The target was the tRNA-splicing endonuclease subunit Sen15 domain-containing protein from Wallemia mellicola.

Target sequence: MESTYKFKHIQPYLSKYPKLSLSLFQTYHDLSLSQKWYSIDFIELEELKYVILVGKKTMKHNDTVIIPTNIYDNLSLDLLNNIISSTDYSRDVHYISIVGQDSSCVYYRIQAGLMKPDDLRVL

Starting minibinder sequence: QPPTLTLYASPRLFDDDDDDDDDDVYSAQISREGGSANVIFYYNADDSEDEEDWQPFLKFVAKLARQ

The two are predicted to dock like this:
């Protein structure tokens, strides 16, 4: 089951944001071909000069936001918080994708702010 | 208001249907006040036998806190 989105729709963003090209492409490739997500869309955040992905793992899943990054980027708390707050998806689950030297994608769930009370099971 | 971010490392990815958070092995809270960063790590000892597998998470959190 392949994604419903074609690779050519990513090309303008790769050209416009060359610093993001590795992370954006490899993350899209992993979600589309390895994870076989039902749908994947791109959201351009022009003021932040960033592109993120939003999609559904299956038709039944809620939207999930993926912020592509790589280990070479100078990432900051401010940038990540601004990305999370800049979309209409503030209540949806967010992950950061970290693309390494071997083109692997590692995913961590992130949220702005402190841990919510129902997340503090071990404290 | 200082920016704060919480990160979670979990063996199960992209599964929001269950709303089940007890699969997370490591989590971290990063907050920044006046140019200083505070990092708190939480570790679920009951779920993990191999601390070495989570070193990339710990290194990433530390790197992010320094930025």
């Amino acid at each position: 089951m392949e994604s419903t989105y074609k690779f050519k729709h990513i090309q303008p963003y790769l050209s416009k944001y060359p610093k993001l090209s590795l992370s954006l492409f490899q993350t899209y490739h992993d979600l589309s071909l390895s994870q076989k997500w039902y749908s994947i869309d791109f959201i351009e955040l022009e003021e932040l000069k960033y592109v993120i992905l939003v999609g559904k793992k299956t038709m039944k899943h809620n939207d999930t936001v993926i912020i592509p990054t790589n280990i070479y980027d100078n990432l900051s708390l401010d940038l990540l918080n601004n990305i999370i707050s800049s979309t209409d998806y503030s209540r949806d689950v967010h992950y950061i994708s970290i693309v390494g030297q071997d083109s692997s994608c590692v995913y961590y769930r992130i949220q702005a702010g402190l841990m919510k009370p129902d997340d503090l099971r071990v404290l | 208001q200082p920016p704060t971010l919480t990160l979670y490392a979990s063996p199960r990815l992209f599964d929001d249907d269950d709303d089940d958070d007890d699969d997370d092995v490591y989590s971290a809270q990063i907050s920044r006040e006046g140019g200083s960063a505070n990092v708190i790590f939480y570790y679920n000892a009951d779920d993990s036998e191999d601390e070495e597998d989570w070193q990339p998470f710990l290194k990433f959190v530390a790197k992010l806190a320094r930025q």

All structures and outcomes described here were computed, and none was measured in an experiment.

## Trial 1: Positions 3 and 13

Provided p.Pro3Ile/p.Leu13Pro was present, the binder's hold on the target was predicted to tighten. In the binder's first strand, Pro3 had touched only target Leu77, whereas Ile3 also reached Asp78 and Asn81 on the same helix. In the binder's loop, Pro13 kept leucine's contact with target Tyr107 and added Tyr95. Broader packing at either site may have helped, and this variant became the parent.

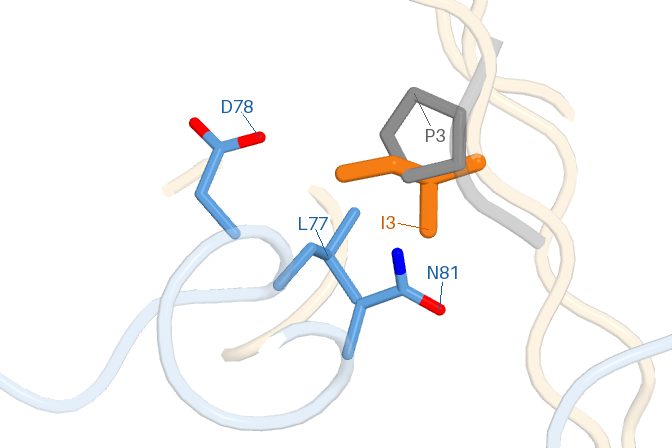
The p.Pro3Ile substitution, with the old side chain gray, the new one orange, and target Leu77, Asp78 and Asn81 blue. Throughout, dashed lines are the polar contacts of just the one model drawn; the discussion ignores those that don't recur across predictions.

## Trial 2: Positions 30, 57 and 64

The p.Ile30Lys/p.Phe57Val/p.Leu64Ser variant lost much of its predicted affinity and could not be placed reliably on the target. Binder Ile30 and Leu64 had both rested against target Leu77, with Leu64 also covering Leu75, Ser76 and Leu80. Binder Phe57 had lain against target Tyr108. Charged, smaller or polar replacements probably left these largely hydrophobic surfaces poorly covered.

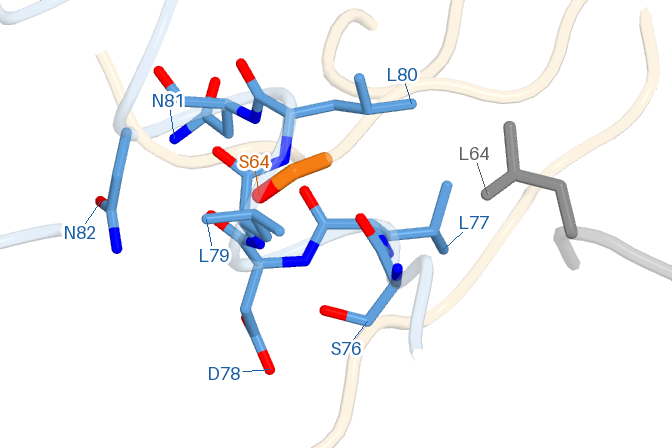
The p.Leu64Ser substitution, overlaid on the parent's pose near target Ser76, Leu77 and Leu80.

## Trial 3: Positions 21 and 24

For p.Asp21Arg/p.Asp24Met, the prediction was sharply weaker affinity, with no dependable binding pose. In the binder's acidic loop, Asp21 had lacked a steady partner, but Asp24 had formed a salt bridge with target Arg109. Methionine could not replace that pairing, and an added positive charge nearby may have compounded the loss.

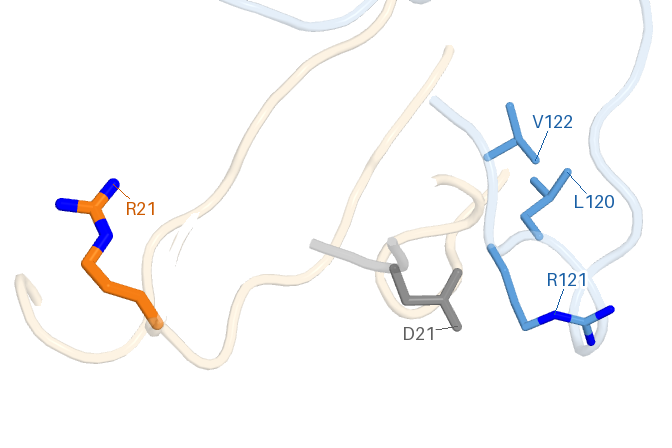
The p.Asp21Arg substitution, overlaid on the parent's pose near target Leu120, Arg121 and Val122.

## Trial 4: Positions 4, 6 and 57

When p.Thr4Asn/p.Thr6Asp/p.Phe57Gln was introduced, modelled binding weakened greatly and the pose became uncertain. Binder Thr4 and Thr6 had paired backbone to backbone with target Gly113 and Gln111, respectively. Asparagine and aspartate favor strands less than threonine does, which may have undermined that pairing. Glutamine also removed the ring that had met target Tyr108.

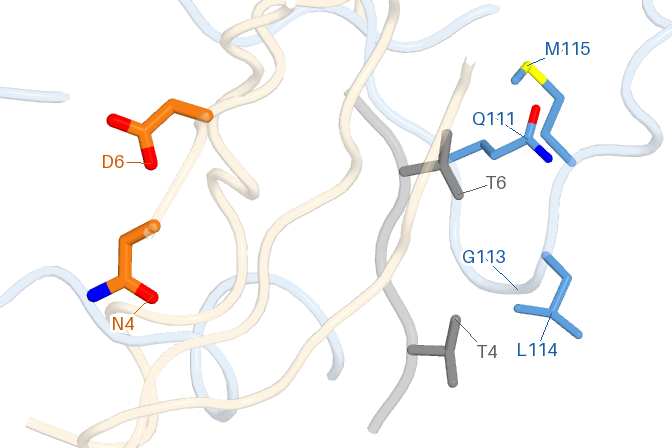
The p.Thr4Asn/p.Thr6Asp substitutions, overlaid on the parent's pose beside target Gln111, Gly113, Leu114 and Met115.

## Trial 5: Positions 8 and 63

Per the model, p.Tyr8Phe/p.Lys63Pro probably impaired recognition of the target. Binder Phe8 kept the backbone pairing with target Arg109, but without the hydroxyl it lost the hydrogen bond to Gln111. Binder Lys63 had only grazed the target, yet proline there may have distorted the helix, consistent with neighboring Leu64 losing contact with target Leu77.

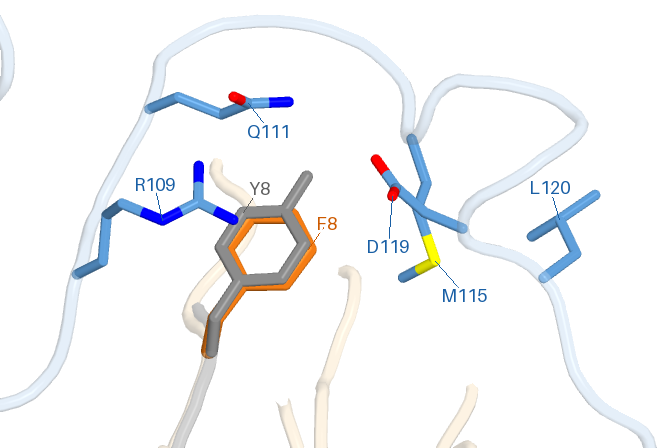
The p.Tyr8Phe substitution among target Arg109, Gln111, Met115 and Asp119.

## Trial 6: Positions 5, 7 and 67

With p.Leu5Phe/p.Leu7Val/p.Gln67Arg present, the binder's hold was predicted to loosen. Binder Phe5 traded target Leu77 for Ile84, Val7 added target Tyr108 to its contact with Ile110, and Arg67 stayed against target Ser76. Meanwhile, binder Thr6 and Tyr8 both lost their packing against target Gln111, suggesting that the first strand sat less snugly.

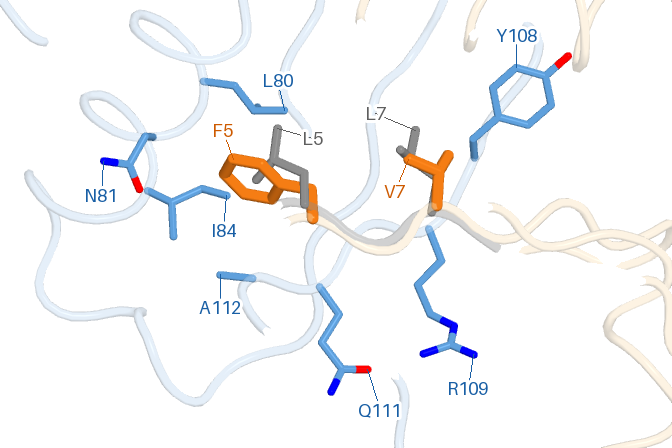
The p.Leu5Phe/p.Leu7Val substitutions near target Leu80, Asn81, Ile84, Tyr108 and Gln111.

## Trial 7: Positions 5 and 32

The p.Leu5Ile/p.Arg32Lys variant roughly kept its predicted affinity and did not replace the parent. Binder Ile5 exchanged target Leu80 for Ile110. Binder Lys32 still touched target Leu77 but lacked arginine's salt bridge to Asp78, so that bridge appeared dispensable in this setting.

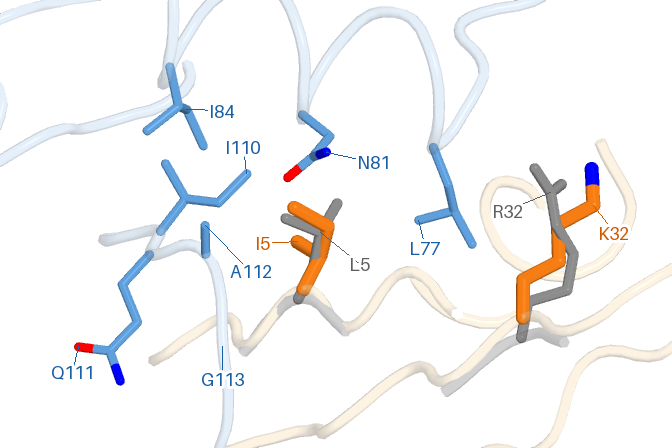
The p.Leu5Ile/p.Arg32Lys substitutions with target Leu77, Asn81, Ile110 and Ala112.

## Trial 8: Positions 6, 8 and 20

As for p.Thr6Arg/p.Tyr8Arg/p.Asp20Asn, computed affinity fell steeply and no credible complex emerged. Binder Thr6 and Tyr8 had both fitted against target Gln111 and Met115, while Asp20 had held no stable contact. Two long, positive side chains probably suited this strand poorly, especially at position 8, directly beside target Arg109.

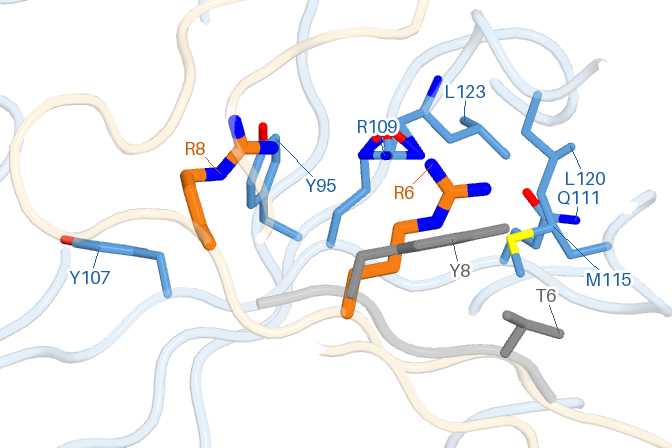
The p.Thr6Arg/p.Tyr8Arg substitutions, overlaid on the parent's pose near target Arg109, Gln111 and Met115.

## Trial 9: Positions 5, 13 and 64

Once p.Leu5Phe/p.Pro13Ile/p.Leu64Met was introduced, binding was expected to weaken. Binder Phe5 again reached target Ile84 and left Leu77, Ile13 kept proline's partners, and Met64 lost target Ser76. Binder Ile3 also came away from target Leu77. Thinner coverage around Leu77 may have contributed, although the contacts singled out no substitution.

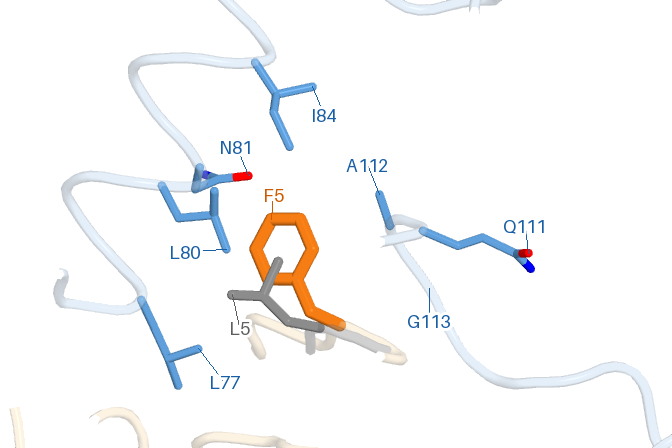
The p.Leu5Phe substitution near target Leu77, Leu80, Asn81, Ile84 and Ala112.

## Trial 10: Positions 27 and 57

According to the model, p.Ser27Phe/p.Phe57Met probably impaired recognition severely. Despite its size, binder Phe27 only skimmed target Met115, which serine had contacted. Binder Met57 retained its packing and backbone hydrogen bond with target Tyr108, but binder Phe60 lost that tyrosine and Asp24 lost its salt bridge to target Arg109. Much of the damage may therefore have been indirect.

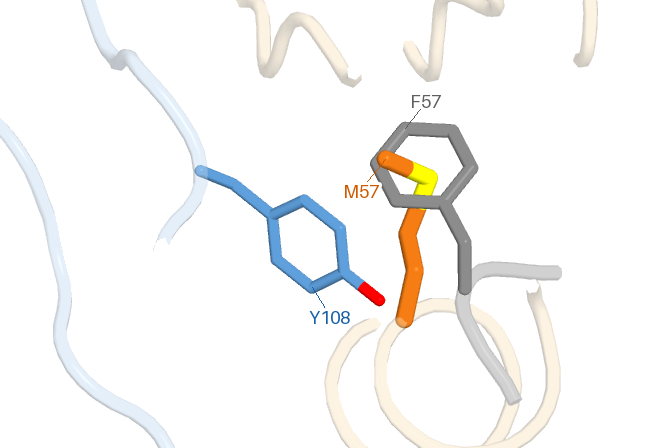
The p.Phe57Met substitution beside target Tyr108.

## Trial 11: Positions 56 and 57

With p.Pro56Gln/p.Phe57Trp in place, the predicted hold loosened drastically, leaving the binder's placement unresolved. Both helix positions had faced target Tyr108, Pro56 marginally and Phe57 closely. Tryptophan preserved aromatic character but may have been too bulky, though its effect could not be separated from glutamine's.

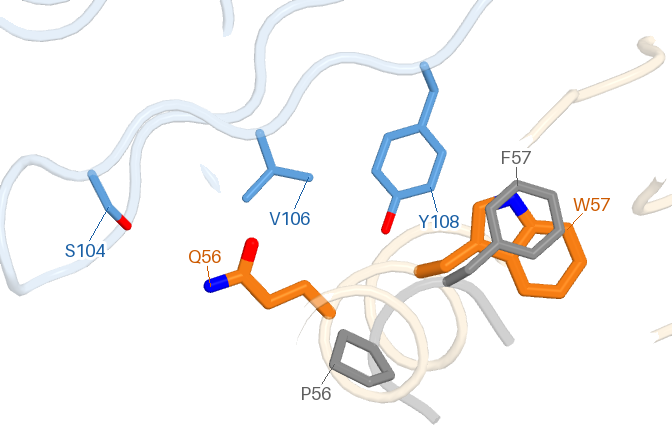
The p.Pro56Gln/p.Phe57Trp substitutions with target Ser104, Val106 and Tyr108.

## Trial 12: Positions 18, 53 and 56

The p.Asp18Pro/p.Asp53Leu/p.Pro56His variant gained predicted affinity and became the parent. Where binder Pro56 had only brushed target Tyr108, His56 hydrogen-bonded to it and packed against target Ile98, Val106 and Tyr108. A flat ring with polar nitrogens plausibly suited this patch of hydrophobic side chains and a hydroxyl. Binder Leu53 scarcely reached target Tyr108 and Pro18 had no steady partner, so histidine was the likeliest contributor, although it was not tested alone.

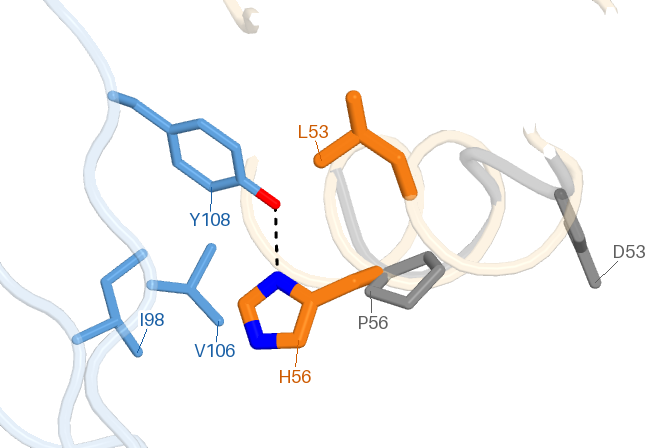
The p.Asp53Leu/p.Pro56His substitutions with target Ile98, Val106 and Tyr108.

## Trial 13: Positions 5 and 43

For p.Leu5Phe/p.Tyr43Glu, computed affinity stayed about level, and the parent was retained. This time binder Phe5 kept all of leucine's partners, including target Leu77, and added Ile84 and Ile110. Binder position 43 remained peripheral. The extra packing may have been offset by binder Phe60 and Gln67 losing target Leu75.

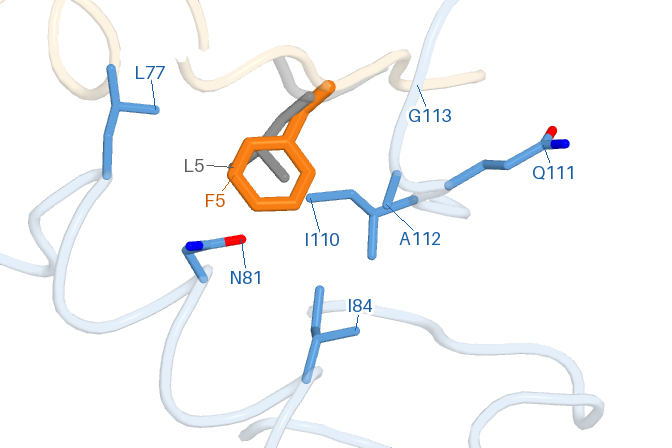
The p.Leu5Phe substitution among target Leu77, Asn81, Ile84, Ile110 and Ala112.

## Trial 14: Positions 24, 30 and 32

When p.Asp24Ala/p.Ile30Met/p.Arg32Leu was introduced, predicted binding weakened greatly and the binder shifted on the target. Binder Asp24 had paired with target Arg109, while Ile30 and Arg32 had leaned on target Leu77. None of the replacements made a lasting contact, suggesting that two separate supports had been lost together.

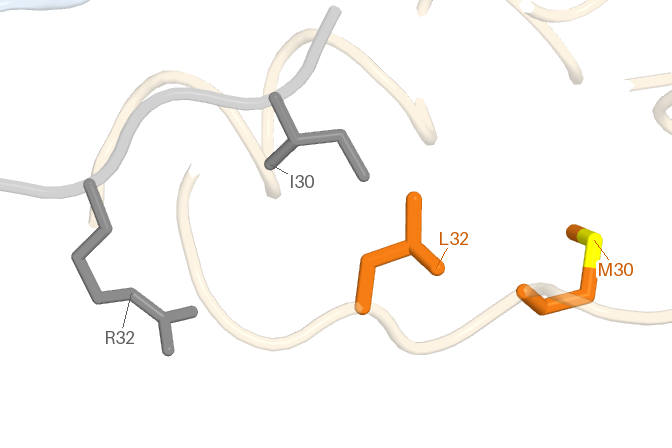
The p.Ile30Met/p.Arg32Leu substitutions, with the parent overlaid on the new pose and no target residue near enough to draw.

## Trial 15: Positions 14, 29 and 42

Per the model, p.Phe14Tyr/p.Gln29Ser/p.Tyr42Arg probably impaired recognition severely, and no trustworthy pose was found. Binder Phe14 had nestled among target Leu31, Trp37, Ile66, Tyr95 and Tyr107, where an added hydroxyl may have been costly to bury. The other substitutions replaced binder Gln29, which had contacted target Leu114 and Met115, and binder Tyr42, which had covered target Met115 and Leu123.

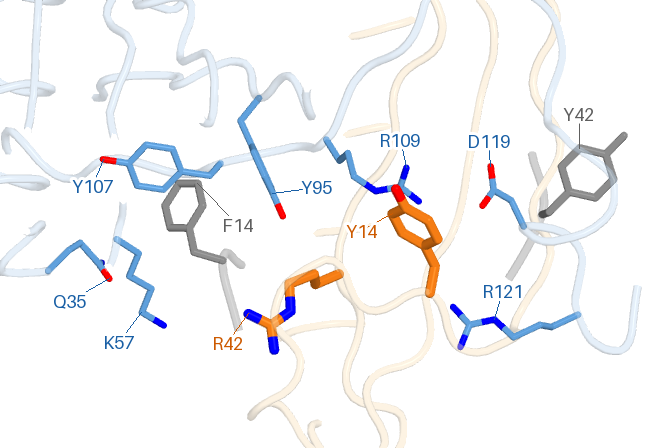
The p.Phe14Tyr/p.Tyr42Arg substitutions, overlaid on the parent's pose near target Tyr95, Tyr107, Arg109 and Arg121.

## Trial 16: Positions 13 and 53

With p.Pro13Phe/p.Leu53Thr present, the binder's hold was predicted to loosen greatly, and its position became doubtful. Binder Pro13 had sat against target Tyr107, whereas Leu53 had hardly touched the target. Exchanging rigid proline for a large aromatic residue may have disturbed the loop that presented binder Phe14.

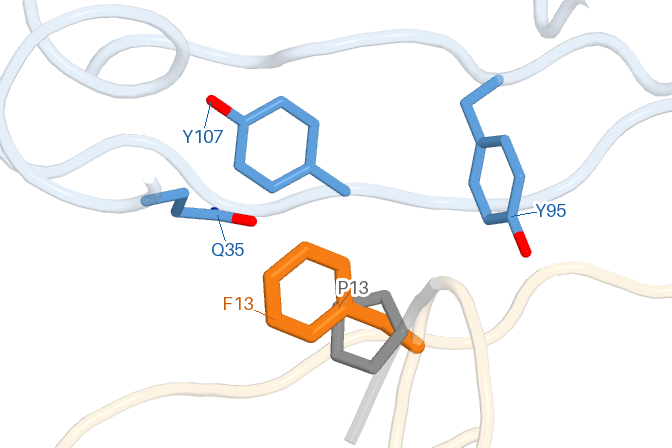
The p.Pro13Phe substitution near target Gln35, Tyr95 and Tyr107.

## Trial 17: Positions 15 and 27

The p.Asp15Leu/p.Ser27Val variant kept about the same modelled affinity and was not carried forward. Binder Leu15 made a backbone hydrogen bond to target Lys57, and Val27 packed more fully against target Met115. However, binder Asp21 came close to target Asp119, and repulsion between them may have cancelled those gains.

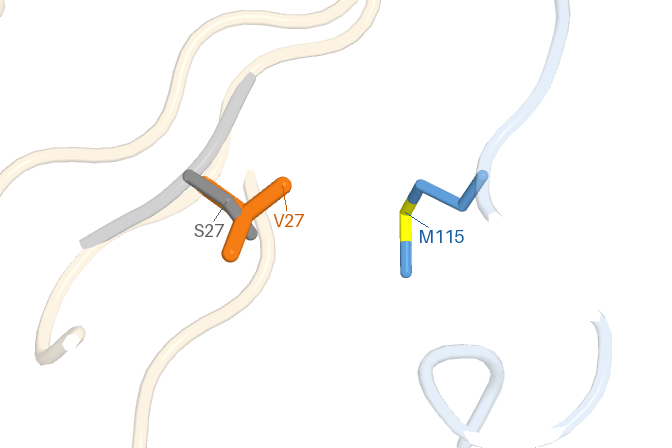
The p.Ser27Val substitution beside target Met115.

## Trial 18: Positions 8, 9 and 63

In the case of p.Tyr8Asp/p.Ala9Val/p.Lys63Met, predicted affinity dropped sharply and the complex could not be modelled with confidence. Binder Tyr8 had hydrogen-bonded to target Gln111 and Asp119; aspartate removed its ring and may have repelled Asp119. Valine added bulk where binder Ala9 had met target Tyr108, and methionine could not reproduce the bond from binder Lys63 to the backbone of target Ile71.

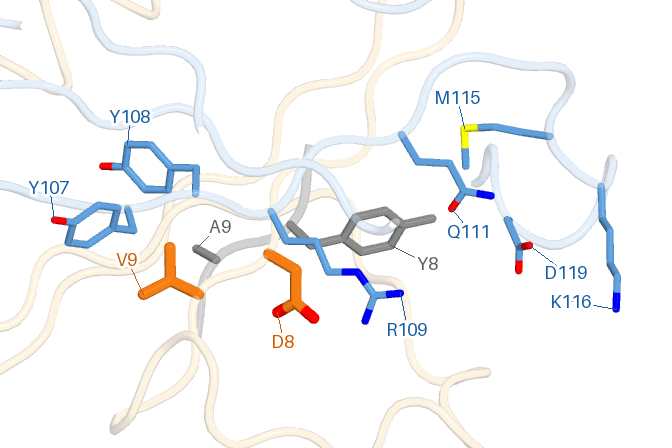
The p.Tyr8Asp/p.Ala9Val substitutions with target Tyr108, Arg109, Gln111 and Asp119.

## Trial 19: Positions 4, 23 and 56

After p.Thr4Ser/p.Asp23Gly/p.His56Ser was introduced, computed binding was far weaker, with no reliable pose. Binder Thr4 had lain against target Gly113 and Leu114, and binder Asp23 had formed a salt bridge with target Arg121. Glycine removed that charge, and serine was probably too short to match binder His56 across target Ile98, Val106 and Tyr108.

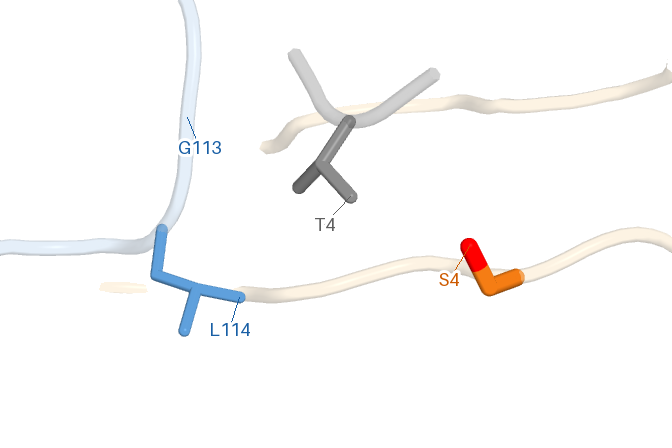
The p.Thr4Ser substitution, overlaid on the parent's pose beside target Gly113 and Leu114.

## What the target favored

The best design carried p.Pro3Ile/p.Leu13Pro/p.Asp18Pro/p.Asp53Leu/p.Pro56His, from trials 1 and 12. It was predicted to bind far better than the starting design, with a confidently modelled interface.

Final sequence: QPITLTLYASPRPFDDDPDDDDDDVYSAQISREGGSANVIFYYNADDSEDEELWQHFLKFVAKLARQ

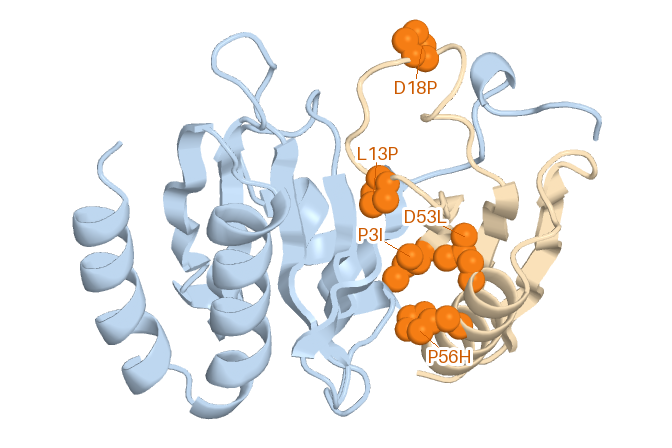
The final complex, with the target pale blue, the binder pale orange and side chains that differ from the start as orange spheres.

The predictions favored a binder strand paired with the target from Arg109 to Gly113, with threonines at binder positions 4 and 6 and a hydrogen-bonding tyrosine at 8. They also favored hydrophobic cover around target Leu77 from binder Ile3, Leu5, Ile30 and Leu64. Position 5 accepted isoleucine or phenylalanine in some combinations, without a gain.

Around target Tyr108, the preferred binder helix presented rings: His56, Phe57 and Phe60. In the binder's loop, the predictions favored Pro13, Phe14 in the target's hydrophobic pocket, and aspartates at 23 and 24 facing target Arg121 and Arg109.

The predictions argued against charges at binder positions 6 and 8, proline at 63, and replacing Phe57 or Asp24. Every trial combined substitutions, so these preferences remained inferences about individual positions.